The target is tRNA-specific adenosine deaminase 2 from Rhabditida.

Target sequence: MLTGSDLDFFNLCFKLAETAYKAQEVPVGCVIVTNEVVIGTGFNQVNRTKNPTRHAEFVAIAEANEWCTLHNENFIETMKRATFYVNLEPCIMCASALYQLRIKRLIFGAKNPRFGGIYSVVSNADFGHDHEIEITSEIEKDRCISLLRTFYDRENTFAPEEKRKSKKKFQIELVCRRF

Starting minibinder sequence: GKEMRLLLKELIKLYELYKDDNTEDAKQIKFVISYFYDEIKDAKDDKEARKLFKRFKRVIRKVMKKIEENDDLNQ

Modelled complex:
Amino acid sequence: MLTGSDLDFFNLCFKLAETAYKAQEVPVGCVIVTNEVVIGTGFNQVNRTKNPTRHAEFVAIAEANEWCTLHNENFIETMKRATFYVNLEPCIMCASALYQLRIKRLIFGAKNPRFGGIYSVVSNADFGHDHEIEITSEIEKDRCISLLRTFYDRENTFAPEEKRKSKKKFQIELVCRRF
Amino acid sequence: GKEMRLLLKELIKLYELYKDDNTEDAKQIKFVISYFYDEIKDAKDDKEARKLFKRFKRVIRKVMKKIEENDDLNQ
Repeated sequence: MLTGSDLDFFNLCFKLAETAYKAQEVPVGCVIVTNEVVIGTGFNQVNRTKNPTRHAEFVAIAEANEWCTLHNENFIETMKRATFYVNLEPCIMCASALYQLRIKRLIFGAKNPRFGGIYSVVSNADFGHDHEIEITSEIEKDRCISLLRTFYDRENTFAPEEKRKSKKKFQIELVCRRF
Repeated sequence: GKEMRLLLKELIKLYELYKDDNTEDAKQIKFVISYFYDEIKDAKDDKEARKLFKRFKRVIRKVMKKIEENDDLNQ
């Protein structure tokens, strides 16, 4: 299902991720395409203290929404035909947004072991969205992993203390066991 | 019905544990709680609400497990 155009759009996505890297942001990029036209782009532009995977998708979605307004296109119908290119598996929140927008295709590079909402942490089978996205994963994954790894080696992120979460975890488990 | 309202009340209580926590872990947890709150609120009956809550349980347990595992790996 990948075309030469898909590889070109994925390369644009990767260039956006490199732009984030050079700006000392978490290196995640996103490109949204419909009918072979790029209608939205985004790269991570937010603080890096918490999660390296957020925001590129929402930046791109906001741009696509503006594109639809300027071109008198219906945003919801446009998203149903859209392909998303992301160098890192979308997080749970972003993945849910993509399912709710009923996008056609998602092409992503590296898996996201901490927050991945497509395969790594949860999947659609777990979440139960009533829409299926055509997913192609691990495109140029070594290149995508390398960029992320190089970023983390440069930024020297801190390790959070584990003990502070036990009360909240206990409350979640109590509710899960009760119901 | 009555069971649905109990489930929604419990979800609100769980959300409140995290309302002042702005870490990315907490944002994902709050998103999961909020998503299933909205789904259950719109459920047609207690049977559908229970099915949705079962999905919530599966999702939130997977999220909590991954947070614990990745904290051990400093990721």

None of these binders has been made or tested, so every structure and binding effect is a prediction.

Round 1: What does R55N+E68L, in the binder's third helix, do?

Result: Predicted binding is about the same, and the starting design remains the current lead. Binder R55 only grazes target D126, F127 and G128, and the shorter asparagine has no lasting contact. Binder E68 forms a salt bridge with target K169, whereas leucine rests against K169 and I172. Nonpolar contact may make up for the lost charge pair.

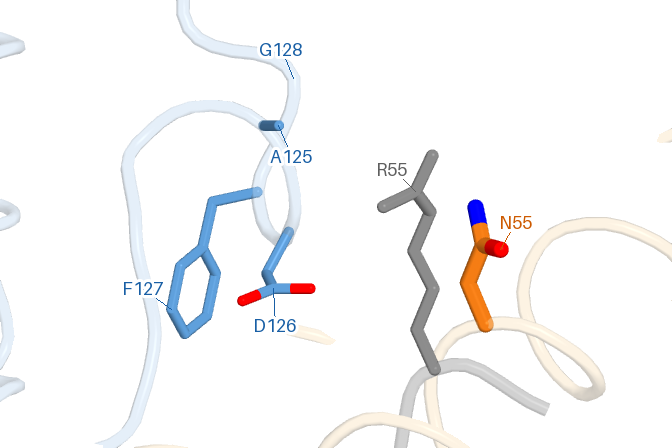
R55N near target A125, D126, F127 and G128, with the old side chain in gray, the new one in orange and target residues in blue. Throughout, dashed lines are the polar contacts of just the one model drawn; the text goes by what most predictions agree on, which may be fewer bonds.

Round 2: How does K27G+E39K, in the second helix, fare?

Result: The pair outperforms the starting design in silico and becomes the current lead. Neither position holds a steady contact with the target before or after, although binder R55 gains a hydrogen bond to the backbone of target D126. The contacts offer no direct explanation, and neither substitution can be credited alone.

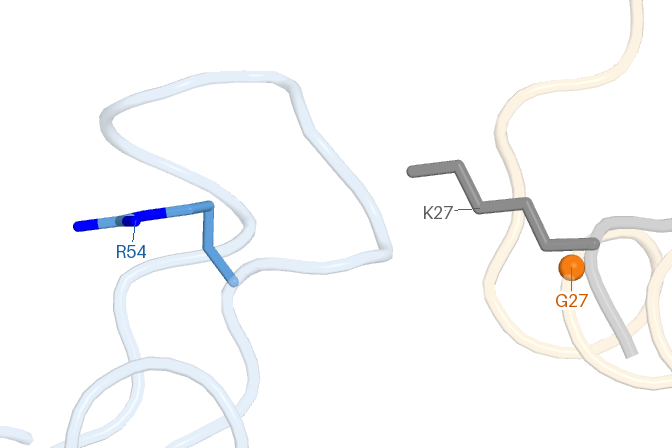
K27G, shown with target R54.

Round 3: What comes of T23D, in the loop before the binder's second helix?

Result: There is no clear predicted change, so T23 stays. Threonine has no regular partner on the target, and aspartate only brushes target K165. The charges are complementary, but the encounter is probably too marginal to matter.

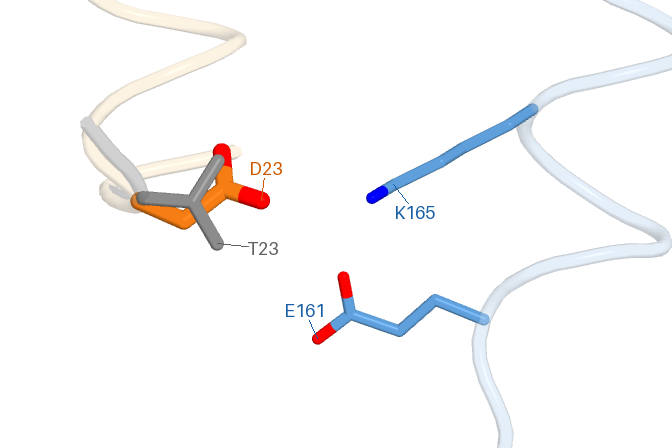
T23D, shown with target E161 and K165.

Round 4: What is the effect of G27V, in the second helix?

Result: It brings a predicted gain and joins the current lead. Where glycine has no side chain to offer, valine lies against target P52 and M93, and binder N22 also comes into contact with P52. Proline and methionine present a nonpolar surface, so covering it with a compact hydrophobic group is the likely benefit.

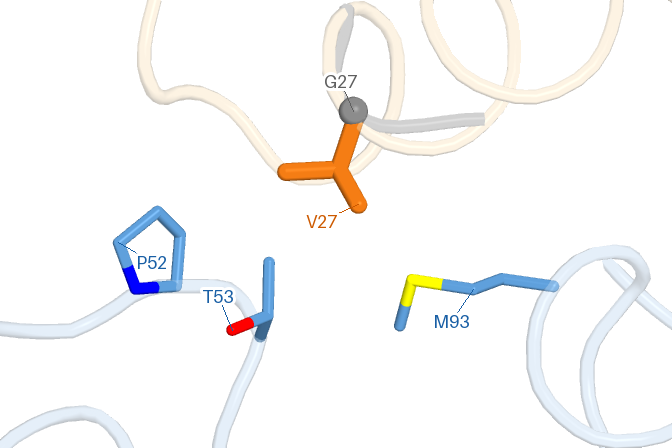
G27V beside target P52, T53 and M93.

Round 5: How does E10A+V27N, spanning the first and second helices, compare?

Result: It is predicted to bind worse and is set aside. Alanine at binder position 10 still touches target F179, as glutamate does. Asparagine at 27 keeps target P52 but loses M93, while binder N22 parts from target P52 and binder L14 from target Q171. A polar amide may suit this nonpolar patch less than valine, though E10A could share the blame.

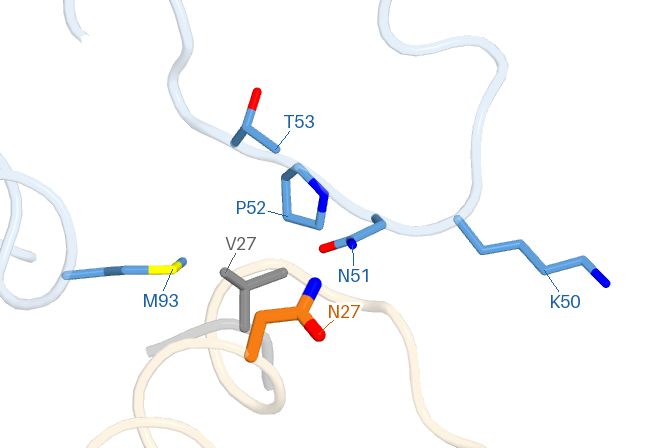
V27N among target K50, N51, P52, T53 and M93.

Round 6: What happens with D21E, in the loop after the first helix?

Result: Predicted binding holds level, and the current lead keeps D21. Both acids form a salt bridge with target K168, which suggests that this pairing tolerates an extra methylene group. Binder L14 loses contact with target Q171 at no evident cost.

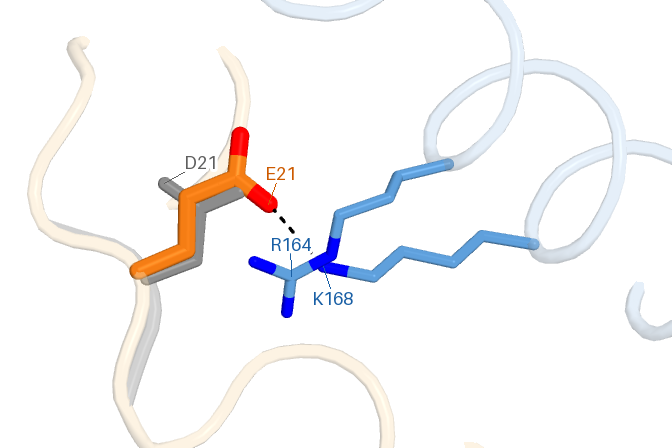
D21E, shown with target R164 and K168.

Round 7: And what about E68D, in the third helix?

Result: The variant ties with the current lead in silico and is not adopted. The shorter aspartate preserves the salt bridge to target K169 and also lies against that residue. A long, flexible lysine can probably adjust to either acid.

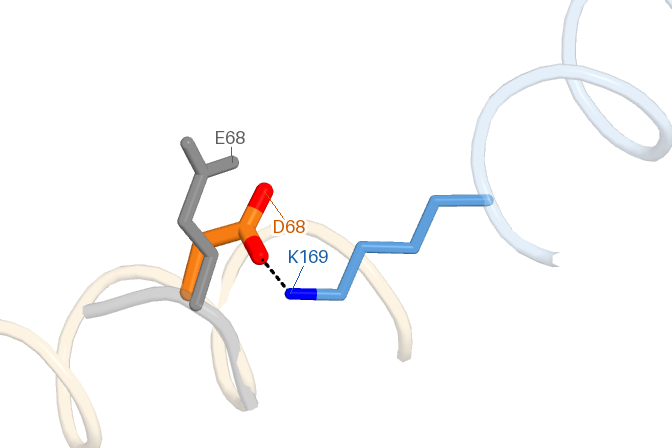
E68D next to target K169.

Round 8: What does K66H+N70A, toward the end of the third helix, do?

Result: It makes little predicted difference, and neither substitution is kept. Histidine at binder position 66 retains lysine's contact with target V121 and adds a hydrogen bond to the backbone of target S120. Alanine at 70 still touches target R114 but lacks asparagine's hydrogen bond to the backbone of target P113. The salt bridge from binder R58 to target D126 also goes. The gains and losses may roughly cancel.

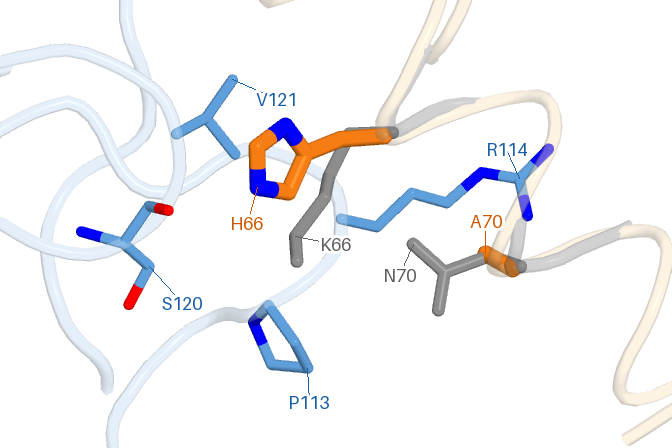
K66H+N70A with target P113, R114, S120 and V121.

Round 9: How does V27K+D72K, in the second and third helices, fare?

Result: It underperforms the current lead in silico and is dropped. Lysine at binder position 27 reaches target P52 but not M93, and position 72 has no stable contact with either charge. Nearby, binder N22 loses target P52, binder E24 loses its hydrogen bond to target H55, and binder D25 loses target F115. A long, charged residue in valine's place plausibly unsettles this area, although the round does not isolate it.

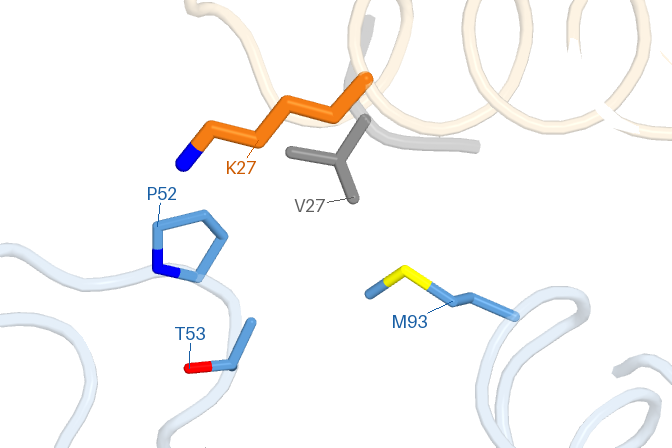
V27K beside target P52, T53 and M93.

Round 10: What follows from F53I+K62R, both in the third helix?

Result: Predicted binding is essentially unchanged, and the current lead stands. Arginine at binder position 62 keeps lysine's salt bridge to target D126 and its contact with V122, as suits another long, positive side chain. Isoleucine at 53 only skims target F179, which phenylalanine rests against. New contacts from binder E3 to target F179 and from binder E10 to target V175 may compensate.

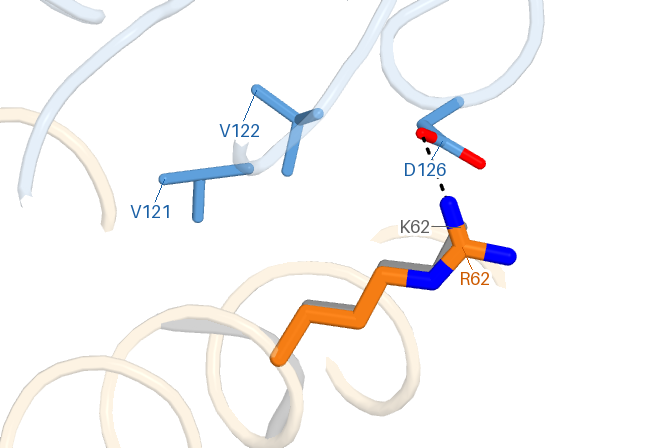
K62R with target V121, V122 and D126.

Round 11: What is the effect of K66L, in the third helix?

Result: The predicted loss is large, so K66 stays. Lysine and leucine both lie against target V121, and the contacts do not explain the drop. Since histidine is tolerated here alongside N70A, one possibility is that the site needs a side chain that can touch valine while offering a polar group to water or nearby backbone.

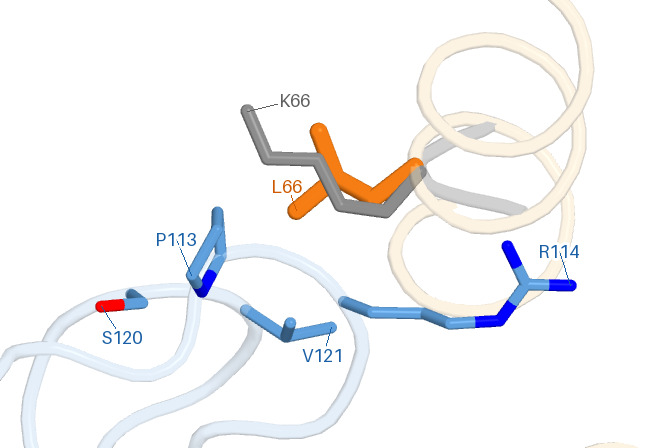
K66L with target P113, R114, S120 and V121.

Round 12: How does Q28R+F31I, in the second helix, compare?

Result: Predicted binding is far weaker, and the pair is discarded. In the current lead, binder Q28 fits against target C91, I92 and F115 and hydrogen-bonds to the backbone of I92 and M93. Binder F31 covers target I92, M93, S96 and F127. The variant cannot be placed reliably on the target, so its contacts are unknown. Arginine may be too long to reproduce glutamine's hydrogen bonds, and isoleucine may cover less surface than the aromatic ring. Either or both could be responsible.

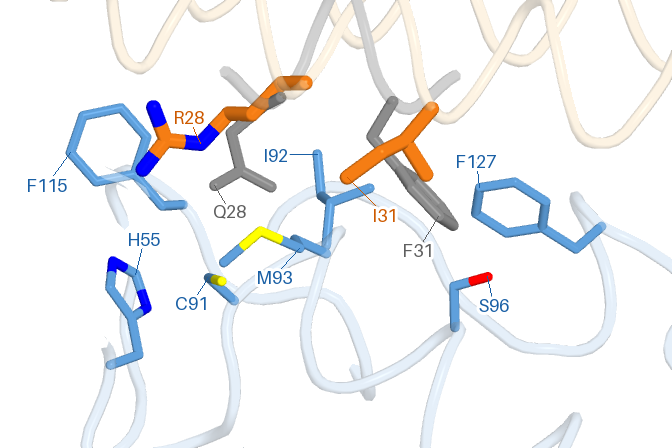
Q28R+F31I among target H55, C91, I92, M93, S96, F115 and F127.

Round 13: What comes of I60L, in the third helix?

Result: It is about neutral in silico, and I60 is retained. Both isomers make hydrophobic contact with target I172, which seems to accept either shape. Other contacts shift in both directions: binder F31 loses target F127, for example, while binder Y35 and K57 gain hydrogen bonds to the backbone of target F127 and C176, respectively.

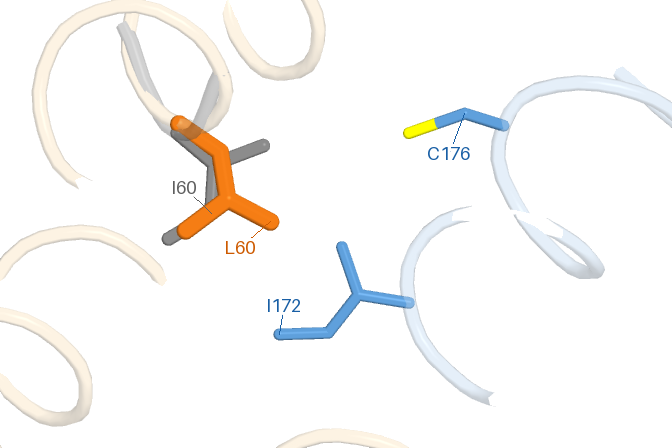
I60L near target I172 and C176.

Round 14: What does Y37K+N70T, in the second and third helices, do?

Result: This variant is predicted to bind better and takes over as the current lead. Binder position 37 has no persistent target contact as tyrosine or lysine. At 70, threonine stays against target R114 and hydrogen-bonds to it, replacing asparagine's bond to the backbone of target P113. Binder I67 now also touches R114 and bonds to it through its own backbone. Fuller engagement of this target arginine is a plausible cause, but an indirect effect of Y37K cannot be excluded.

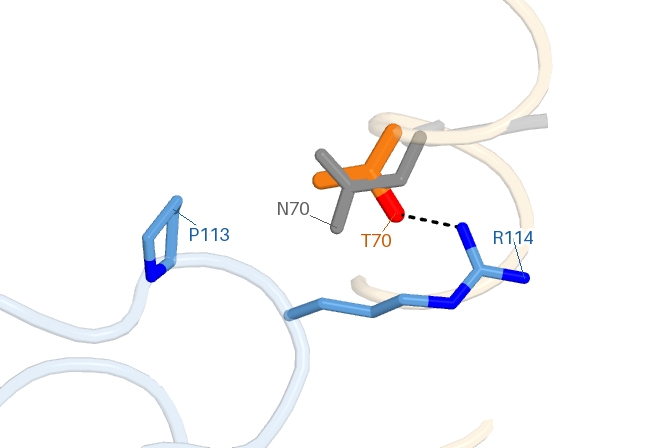
N70T beside target P113 and R114.

Round 15: What happens with K62V+T70A, both in the third helix?

Result: The pair is expected to hurt binding greatly and is not carried forward. Valine at binder position 62 touches target V121, giving up lysine's contact with V122 and its salt bridge to D126. Alanine at 70 remains against target R114 without the hydrogen bond. The first helix shifts too, with binder E10 moving from target F179 to Q171. The missing polar interactions probably matter. Earlier tolerance of R62 and A70 points toward the lost charge, though those variants carry other substitutions.

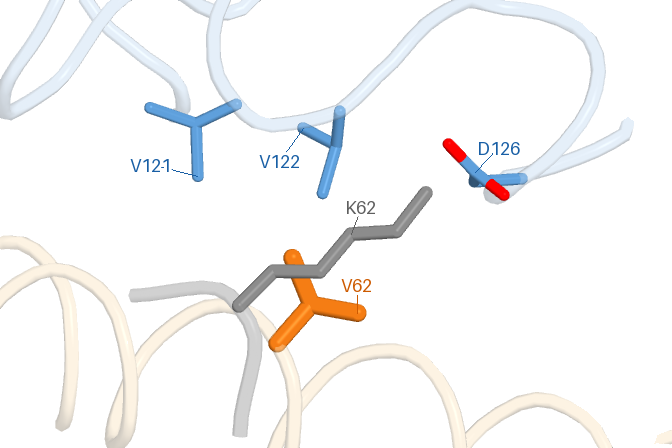
K62V with target V121, V122 and D126.

Round 16: How does L6E+V27W, in the first and second helices, fare?

Result: It underperforms in silico, leaving the current lead in place. Glutamate at binder position 6 hardly reaches target F179, whose ring is a natural partner for leucine. Tryptophan at 27 meets target P52 and T53 instead of P52 and M93. Binder N22 loses target P52, binder F31 loses target F127, and binder Y35 switches its hydrogen bond from target H129 to the F127 backbone. Excess bulk at 27, lost hydrophobic contact at 6, or both may be the cause.

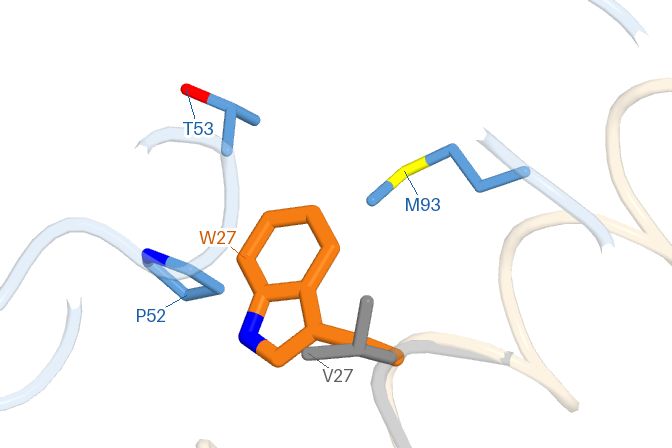
V27W beside target P52, T53 and M93.

Round 17: What is the effect of V27H+M64L, in the second and third helices?

Result: Predicted binding is weaker, and neither substitution is kept. Histidine at binder position 27 touches target P52 and M93 just as valine does, though it is larger and more polar. Leucine at 64 keeps methionine's contact with target I172 but trades K169 for V175. Binder E3 and E10 gain contacts, while binder L14 loses target V175, binder Y18 loses target I172, and the backbone of binder L17 loses its hydrogen bond to target K168. The cost could come from this rearrangement or from a poorer chemical match at 27.

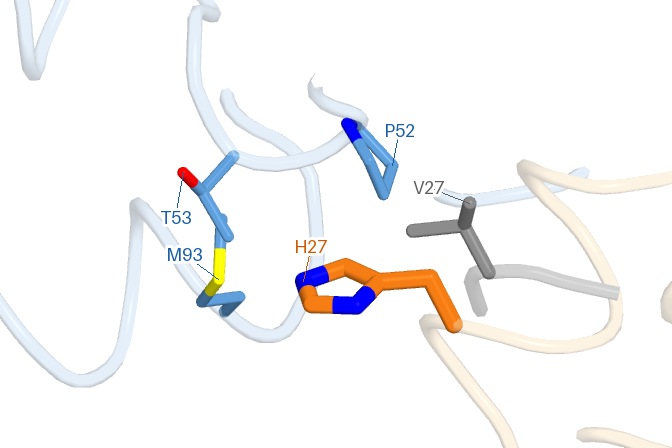
V27H beside target P52, T53 and M93.

Which design is best overall?

It is the design from round 14, which carries K27V+Y37K+E39K+N70T relative to the start and is predicted to bind far better. Position 27 reaches valine by way of glycine, and G27V is the only step whose predicted gain belongs to a single substitution.

Final sequence: GKEMRLLLKELIKLYELYKDDNTEDAVQIKFVISYFKDKIKDAKDDKEARKLFKRFKRVIRKVMKKIEETDDLNQ

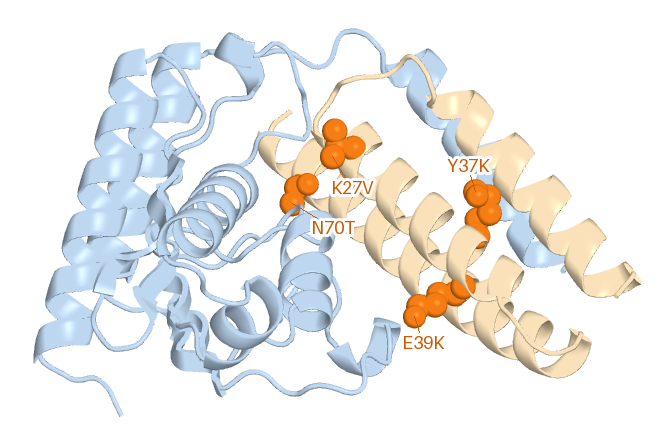
The whole final complex, with the target in pale blue, the binder in pale orange and the side chains that differ from the start as orange spheres.

What does this target want from a binder?

In the binder's second helix, the predictions favor a compact hydrophobic residue at 27, with valine covering target P52 and M93. Variants with asparagine, lysine, tryptophan or histidine there all underperform the valine designs in silico, although each includes a second substitution. The predictions also favor keeping binder Q28, whose amide bonds to the backbone of target I92 and M93, and the aromatic F31 beside it. Replacing them together brings a large predicted loss.

In the third helix, the favored residues combine surface contact with polar chemistry: lysine or arginine at 62 for target D126, lysine or perhaps histidine at 66 beside target V121, and threonine at 70 for target R114. Leucine at 66 and the K62V+T70A pair are best avoided, since a nonpolar neighbor on the target does not guarantee that a nonpolar substitution will suit.

Along the target's stretch from K168 to F179, the modelled interface rests on largely hydrophobic binder residues, including L6, L14, Y18, I60 and M64, with binder D21 and E68 pairing with target K168 and K169. The predictions allow either acid at 21 and 68 and leucine at 60, while L6E and M64L each appear in a pair that is expected to hurt. Binder K37 and K39 accompany predicted gains without steadily touching the target, so their own value remains uncertain.